Mutating a minibinder against a DUF982 domain-containing protein

The target was a DUF982 domain-containing protein.

Target sequence: MENGPDKGFQQPVVISLDQGGEPIAVRNTRQATDLLLTQWPARRGPRHRDAVDACLKVLDGHRSTVDARNAFIEAAEEAGILVGESAH

Starting binder: SESEEERRERDRWALELMIKLVYFIKEEEDLTEDEIEWVERVFKRLVKRLSKSENPELKRIAKEAEKEFKKVIKKKR

Predicted starting complex, target first:
Amino acid sequence: MENGPDKGFQQPVVISLDQGGEPIAVRNTRQATDLLLTQWPARRGPRHRDAVDACLKVLDGHRSTVDARNAFIEAAEEAGILVGESAH
Amino acid sequence: SESEEERRERDRWALELMIKLVYFIKEEEDLTEDEIEWVERVFKRLVKRLSKSENPELKRIAKEAEKEFKKVIKKKR
Repeated sequence: MENGPDKGFQQPVVISLDQGGEPIAVRNTRQATDLLLTQWPARRGPRHRDAVDACLKVLDGHRSTVDARNAFIEAAEEAGILVGESAH
Repeated sequence: SESEEERRERDRWALELMIKLVYFIKEEEDLTEDEIEWVERVFKRLVKRLSKSENPELKRIAKEAEKEFKKVIKKKR
């Protein structure tokens, strides 16, 4: 029996969607996917697509949430919205 | 690694992604050709997964999402 579609990130990734906006702690793949597809800034590129693809692979059971978290961090760096210690 | 409950949760998540992809392409004015091709690949993969679902309601909703996706993506070309 597999757990639900997302077991959560080992540590949250903190982003800020706009300059001076309230930080968001992203704790799981579902939350990450929602942000990537409905709230992501226009400053996006290949890392945005890579992050969504990684989340899909978690859904399919092909990848761990560690892979999705790493890809999400890279997408946030690409968009210039990564904040805090999760940035490293 | 199959359980019925886990499969149902993944199917629901797949449906959520389909809906969010339709939203994404509706809201984006300047999709590149690479982005259009990417969205089409992702959407087709999700449709294939949900066509195998044992839940008739999820299959019905996925079919409606596919109709909407085809209408929206046609306008982006």

Every structure and every change in binding here came from prediction, not measurement.

1. The first step, R49L, was predicted to be strongly deleterious. In the starting binder, Arg49 on helix 2 lay against the target's Leu59 and formed a salt bridge with its Asp60. Leucine kept a nonpolar surface but gave up reach and charge, either of which may have mattered. The mutant could not be placed reliably on the target, and the starting design remained the parent.

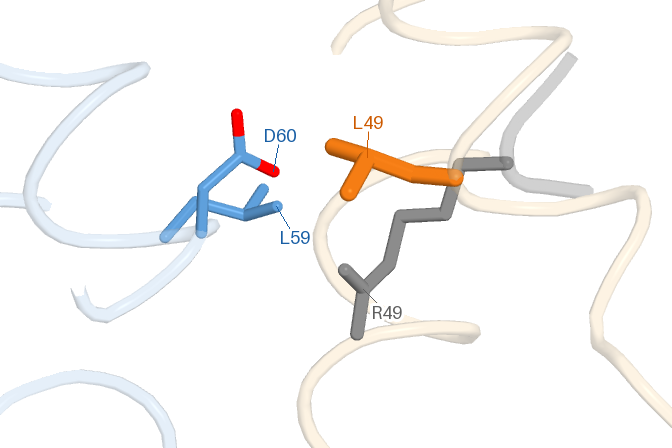
R49L is shown laid onto the parent's pose, with the old side chain gray, the new one orange, and target residues Leu59 and Asp60 blue. Dashes in these pictures mark polar contacts in a single prediction; the text counts only contacts that most of the models share.

2. E9Q, on helix 1, was predicted to be neutral. The binder's Glu9 only grazed target Pro5 and Arg30, and glutamine only grazed target Asp6. The charge apparently mattered little at so marginal a contact, and the mutation was not kept.

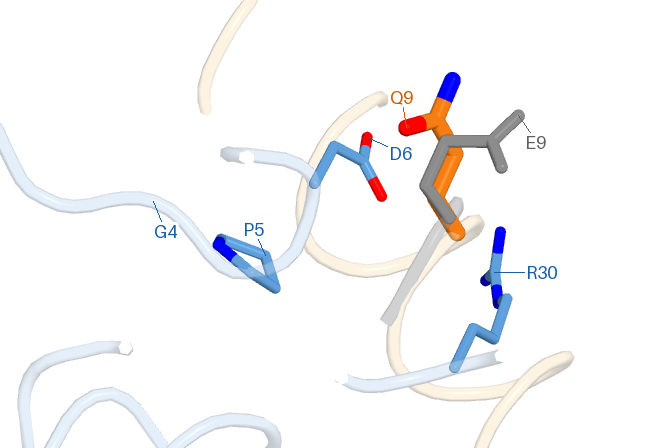
E9Q is shown with target residues Gly4, Pro5, Asp6 and Arg30.

3. For R10N/W13I, the predicted effect was strongly negative. On binder helix 1, Trp13 had rested against target Pro5, Thr29, Arg30 and Leu59, while Arg10 skimmed the target from Val58 to Gly61. Isoleucine cannot cover the area of an indole ring, which suggested a cause, but the mutations came together and left no trustworthy pose. Both were dropped.

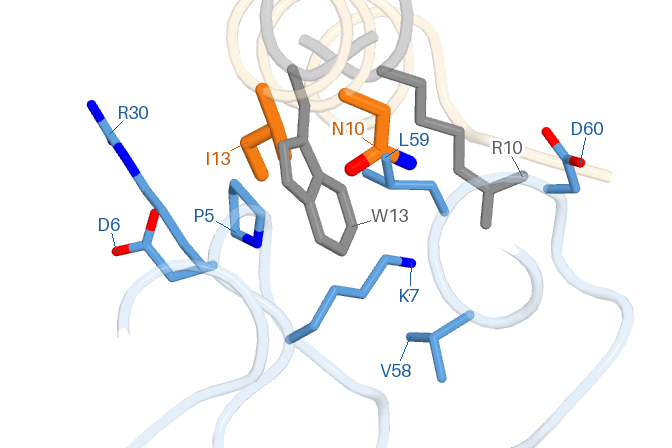
R10N/W13I is shown with target residues including Pro5, Arg30, Val58 and Leu59.

4. F24I/W38R was predicted to impair binding severely. Phe24 on binder helix 1 had contacted target Leu37, Arg44 and His48. Trp38 on helix 2 had lain against the target's Arg49 and Val52 and hydrogen-bonded to its Asp53. This step removed both rings and put a positive charge where it might repel target Arg49. No dependable pose emerged, neither mutation could be singled out, and the parent stayed.

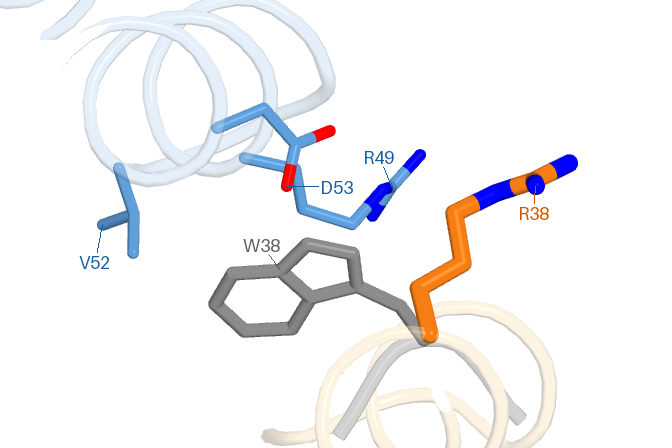
W38R is shown laid onto the parent's pose, beside target Arg49, Val52 and Asp53.

5. K20Y, on helix 1, was predicted to be highly deleterious and was discarded. The binder's Lys20 had stretched along target Asp34, Leu37 and Thr38, forming a salt bridge with the aspartate. A bulky, rigid ring may have fitted poorly where a flexible chain had been, although the mutant's placement was too uncertain to show this.

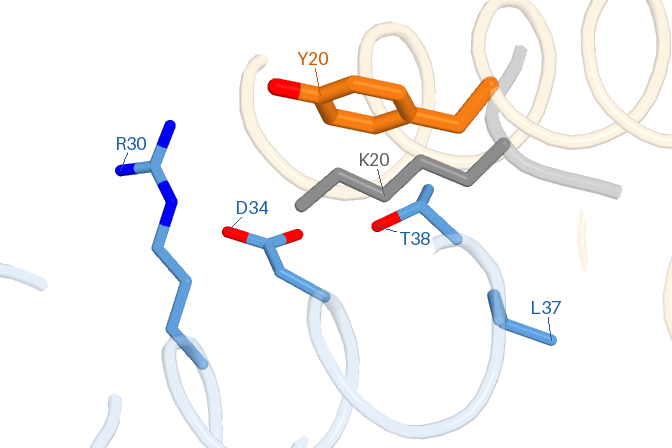
K20Y is shown with target Arg30, Asp34, Leu37 and Thr38.

6. E2D/R12H left predicted binding essentially unchanged. The binder's Glu2, in its N-terminal loop, had brushed target Met1, whereas aspartate made no lasting contact. On binder helix 1, Arg12 had no regular partner, and histidine just reached target Arg30. Both positions seemed peripheral, and neither mutation was retained.

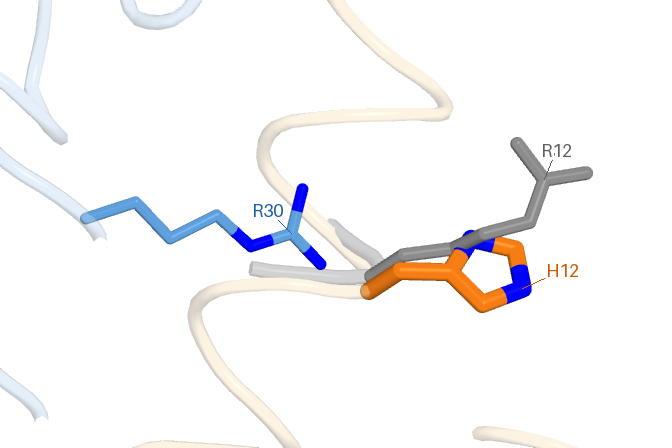
R12H is shown with target Arg30.

7. V42S, on helix 2, was predicted to be beneficial. The binder's Val42 had packed against target Leu56, while the smaller, polar serine only lightly touched that leucine and target Asp53. A hydroxyl may have suited the neighbourhood of an aspartate, but the contacts did not really explain the gain. This mutant became the parent.

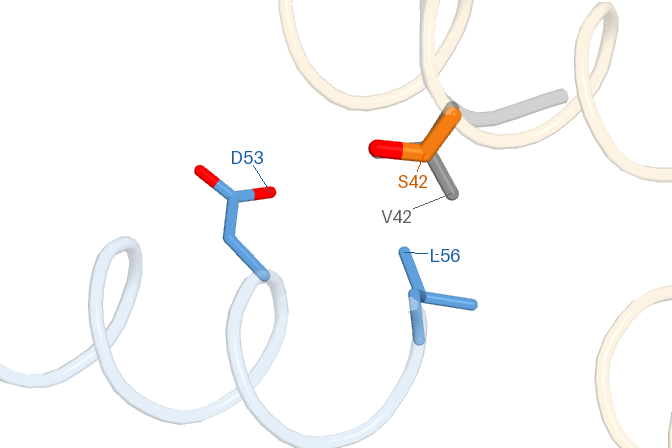
V42S is shown with target Asp53 and Leu56.

8. The predicted effect of E28D/W38K was strongly negative. The binder's loop residue Glu28 had formed a salt bridge with target Arg44, which the shorter aspartate hardly reached. Lysine lost the tryptophan's packing and its hydrogen bond to target Asp53, merely grazing target Asp50. The binder shifted, gaining contacts with target Leu56 and Arg49, while its Trp13 left target Thr29 and Val58 and its Glu16 lost a salt bridge to target Arg30. Loss of the ring was a plausible cause, though not an isolated one, and the pair was rejected.

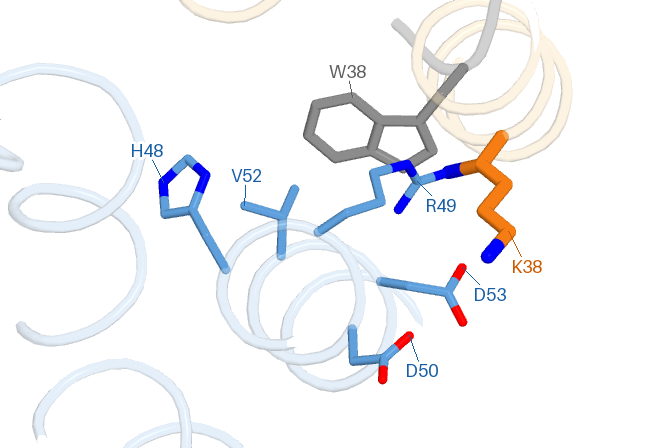
W38K is shown with target His48, Arg49, Asp50, Val52 and Asp53.

9. K20N was predicted to improve binding. Asparagine gave up the salt bridge to target Asp34 but stayed against target Leu37 and Thr38. Elsewhere, the binder's own Asp34 gained a salt bridge with target Arg49. Read alongside the tyrosine result, this suggested that position 20 needed no charge and favored a compact polar group over a large ring. The mutation joined V42S in the parent.

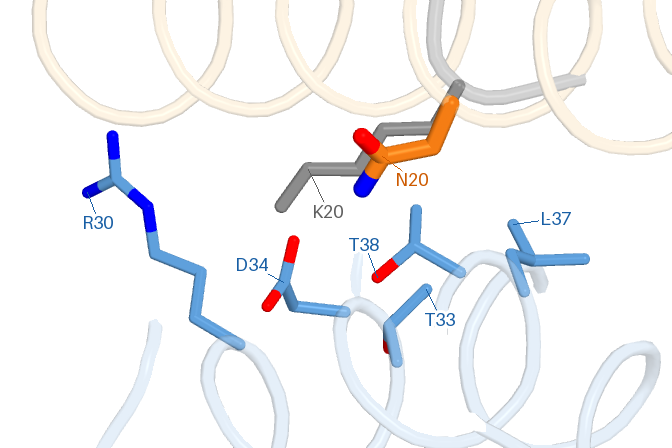
K20N is shown with target Arg30, Thr33, Asp34, Leu37 and Thr38.

10. E28P was predicted to be deleterious. Proline made no lasting contact with the target, so the glutamate's packing and salt bridge with target Arg44 disappeared. However, binder Glu29 took over that bridge, and binder Arg10 settled against target Leu59. The cost may therefore have come from proline restricting the loop's backbone. The parent was retained.

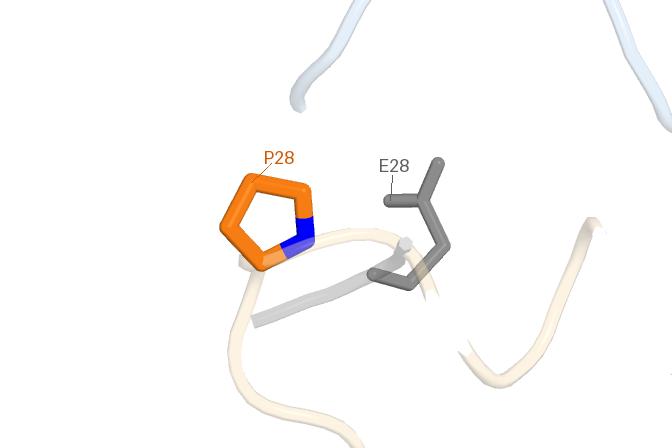
E28P is shown with the parent laid onto the new pose and no target residue near enough to draw.

11. E29D, in the same loop, was predicted to be neutral and was not adopted. Neither glutamate nor aspartate engaged the target consistently, and the charge was conserved. Binder Glu9 lost a contact with target Pro5, at no apparent cost.

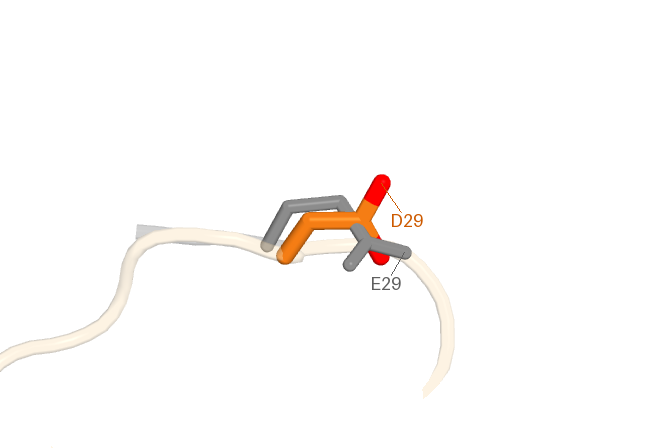
E29D is shown with no target residue close enough to draw.

12. For L17V/E28V, the predicted effect was positive. On binder helix 1, Val17 kept the leucine's contacts with target Thr33 and Leu56. In the loop, Val28 gave up the salt bridge and only brushed target Arg44. Binder Asn20 gained a hydrogen bond to target Asp34 and binder Arg10 packed against target Leu59, while binder Leu46 left target Leu56. A smaller residue at position 17 may have let helix 1 settle more favorably, but the credit could not be divided. Both mutations entered the parent.

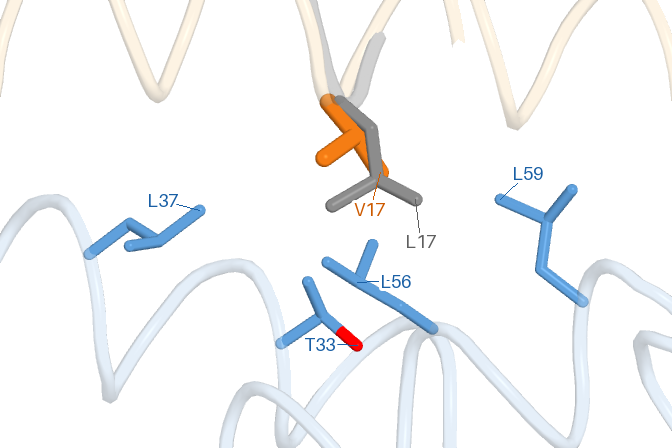
L17V is shown with target Thr33, Leu37, Leu56 and Leu59.

13. E16D, on helix 1, made no appreciable difference to predicted binding. Aspartate preserved the salt bridge with target Arg30, although binder Arg10 lost its packing against target Leu59. The flexible target arginine could apparently accommodate either acid. The parent kept Glu16.

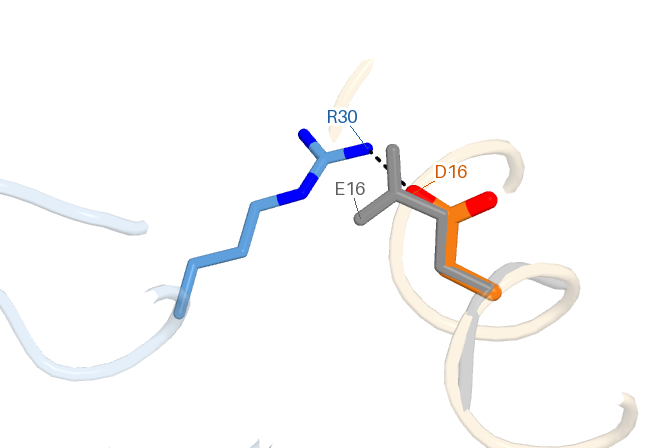
E16D is shown with target Arg30.

14. V28G was predicted to be neutral and was not carried forward. Valine's faint contact with target Arg44 vanished, and binder Glu29 gained a backbone hydrogen bond to that arginine. Position 28 thus seemed to need no side chain in this parent, consistent with a backbone explanation for the proline result.

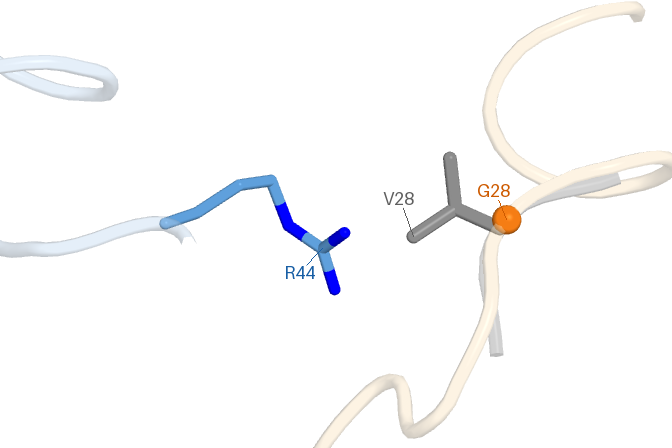
V28G is shown with target Arg44.

15. The predicted effect of L21I, on helix 1, was negligible. Isoleucine lay against target Leu37 as leucine had, so the branching of the side chain seemed unimportant. Binder Arg10 and Trp13 lost packing against target Leu59 and Val58, respectively, without evident penalty. The parent was unchanged.

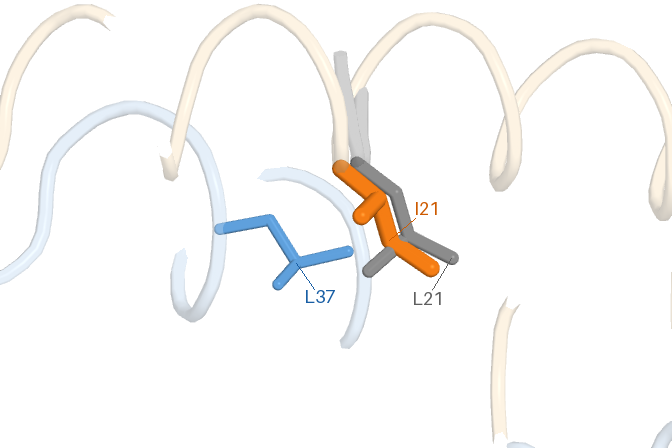
L21I is shown with target Leu37.

16. W38V was predicted to impair binding. Valine still touched target Arg49 and Asp53, but lost the contact with target Val52 and could not hydrogen-bond to the aspartate. Among other rearrangements, binder Arg10 lost its hydrogen bond to the backbone of target Val58, and binder Trp13 left that valine. This step isolated position 38, suggesting that the indole's breadth, its hydrogen bond or both were useful. Trp38 stayed.

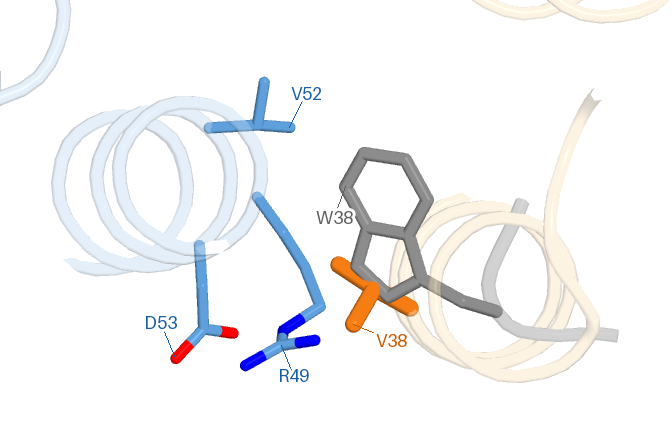
W38V is shown with target Arg49, Val52 and Asp53.

17. L21V was predicted to be neutral. Though shorter than leucine, valine still reached target Leu37. Together with the isoleucine result, this suggested that several aliphatic shapes could serve here. The parent kept Leu21.

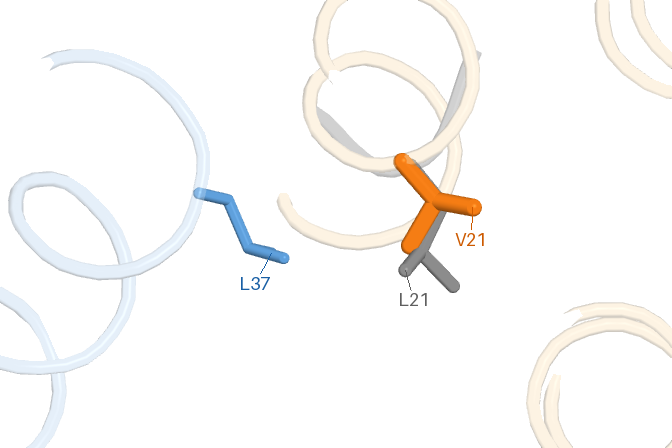
L21V is shown with target Leu37.

18. E2K had essentially no predicted effect and was not kept. Neither side chain made a persistent target contact from the binder's N-terminal loop, which probably explained why reversing the charge was tolerated. Binder Arg10 again lost its packing against target Leu59.

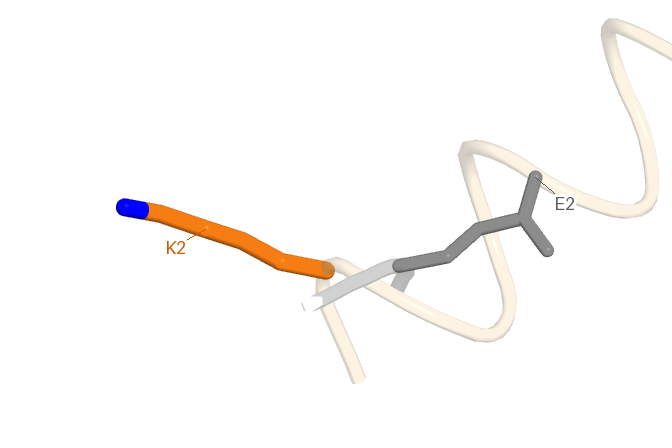
E2K is shown with the parent laid onto the new pose and no target residue within drawing range.

The best design was the parent from step 12, carrying L17V/K20N/E28V/V42S. It was predicted to bind far better than the starting binder, and its interface was modelled with confidence.

Final binder: SESEEERRERDRWALEVMINLVYFIKEVEDLTEDEIEWVERSFKRLVKRLSKSENPELKRIAKEAEKEFKKVIKKKR

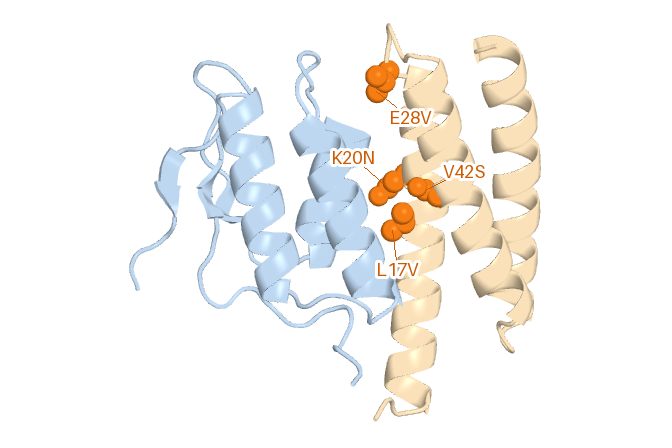
The whole final complex is shown with the target pale blue, the binder pale orange, and side chains that differ from the start as orange spheres.

Overall, the predictions favored large aromatic residues spread along the binder's interface: Trp13 against target Pro5, Thr29, Arg30, Val58 and Leu59; Phe24 against target Leu37, Arg44 and His48; and Trp38 against target Arg49, Val52 and Asp53. Of these, only Trp38 was mutated alone. Between them, the models favored aliphatic residues at binder positions 17 and 21, facing target Thr33, Leu56 and Leu37, and compact polar residues at positions 20 and 42. Either acid at position 16 paired with target Arg30. Arginine was much preferred to leucine at binder position 49, where it still lay against target Leu59 in the final model, although its original salt bridge was absent.

The predictions argued against replacing the aromatic residues with smaller or charged ones, placing tyrosine at position 20, or putting proline in the loop at position 28. They did not favor preserving every salt bridge, since the best design had given up those at binder positions 20 and 28.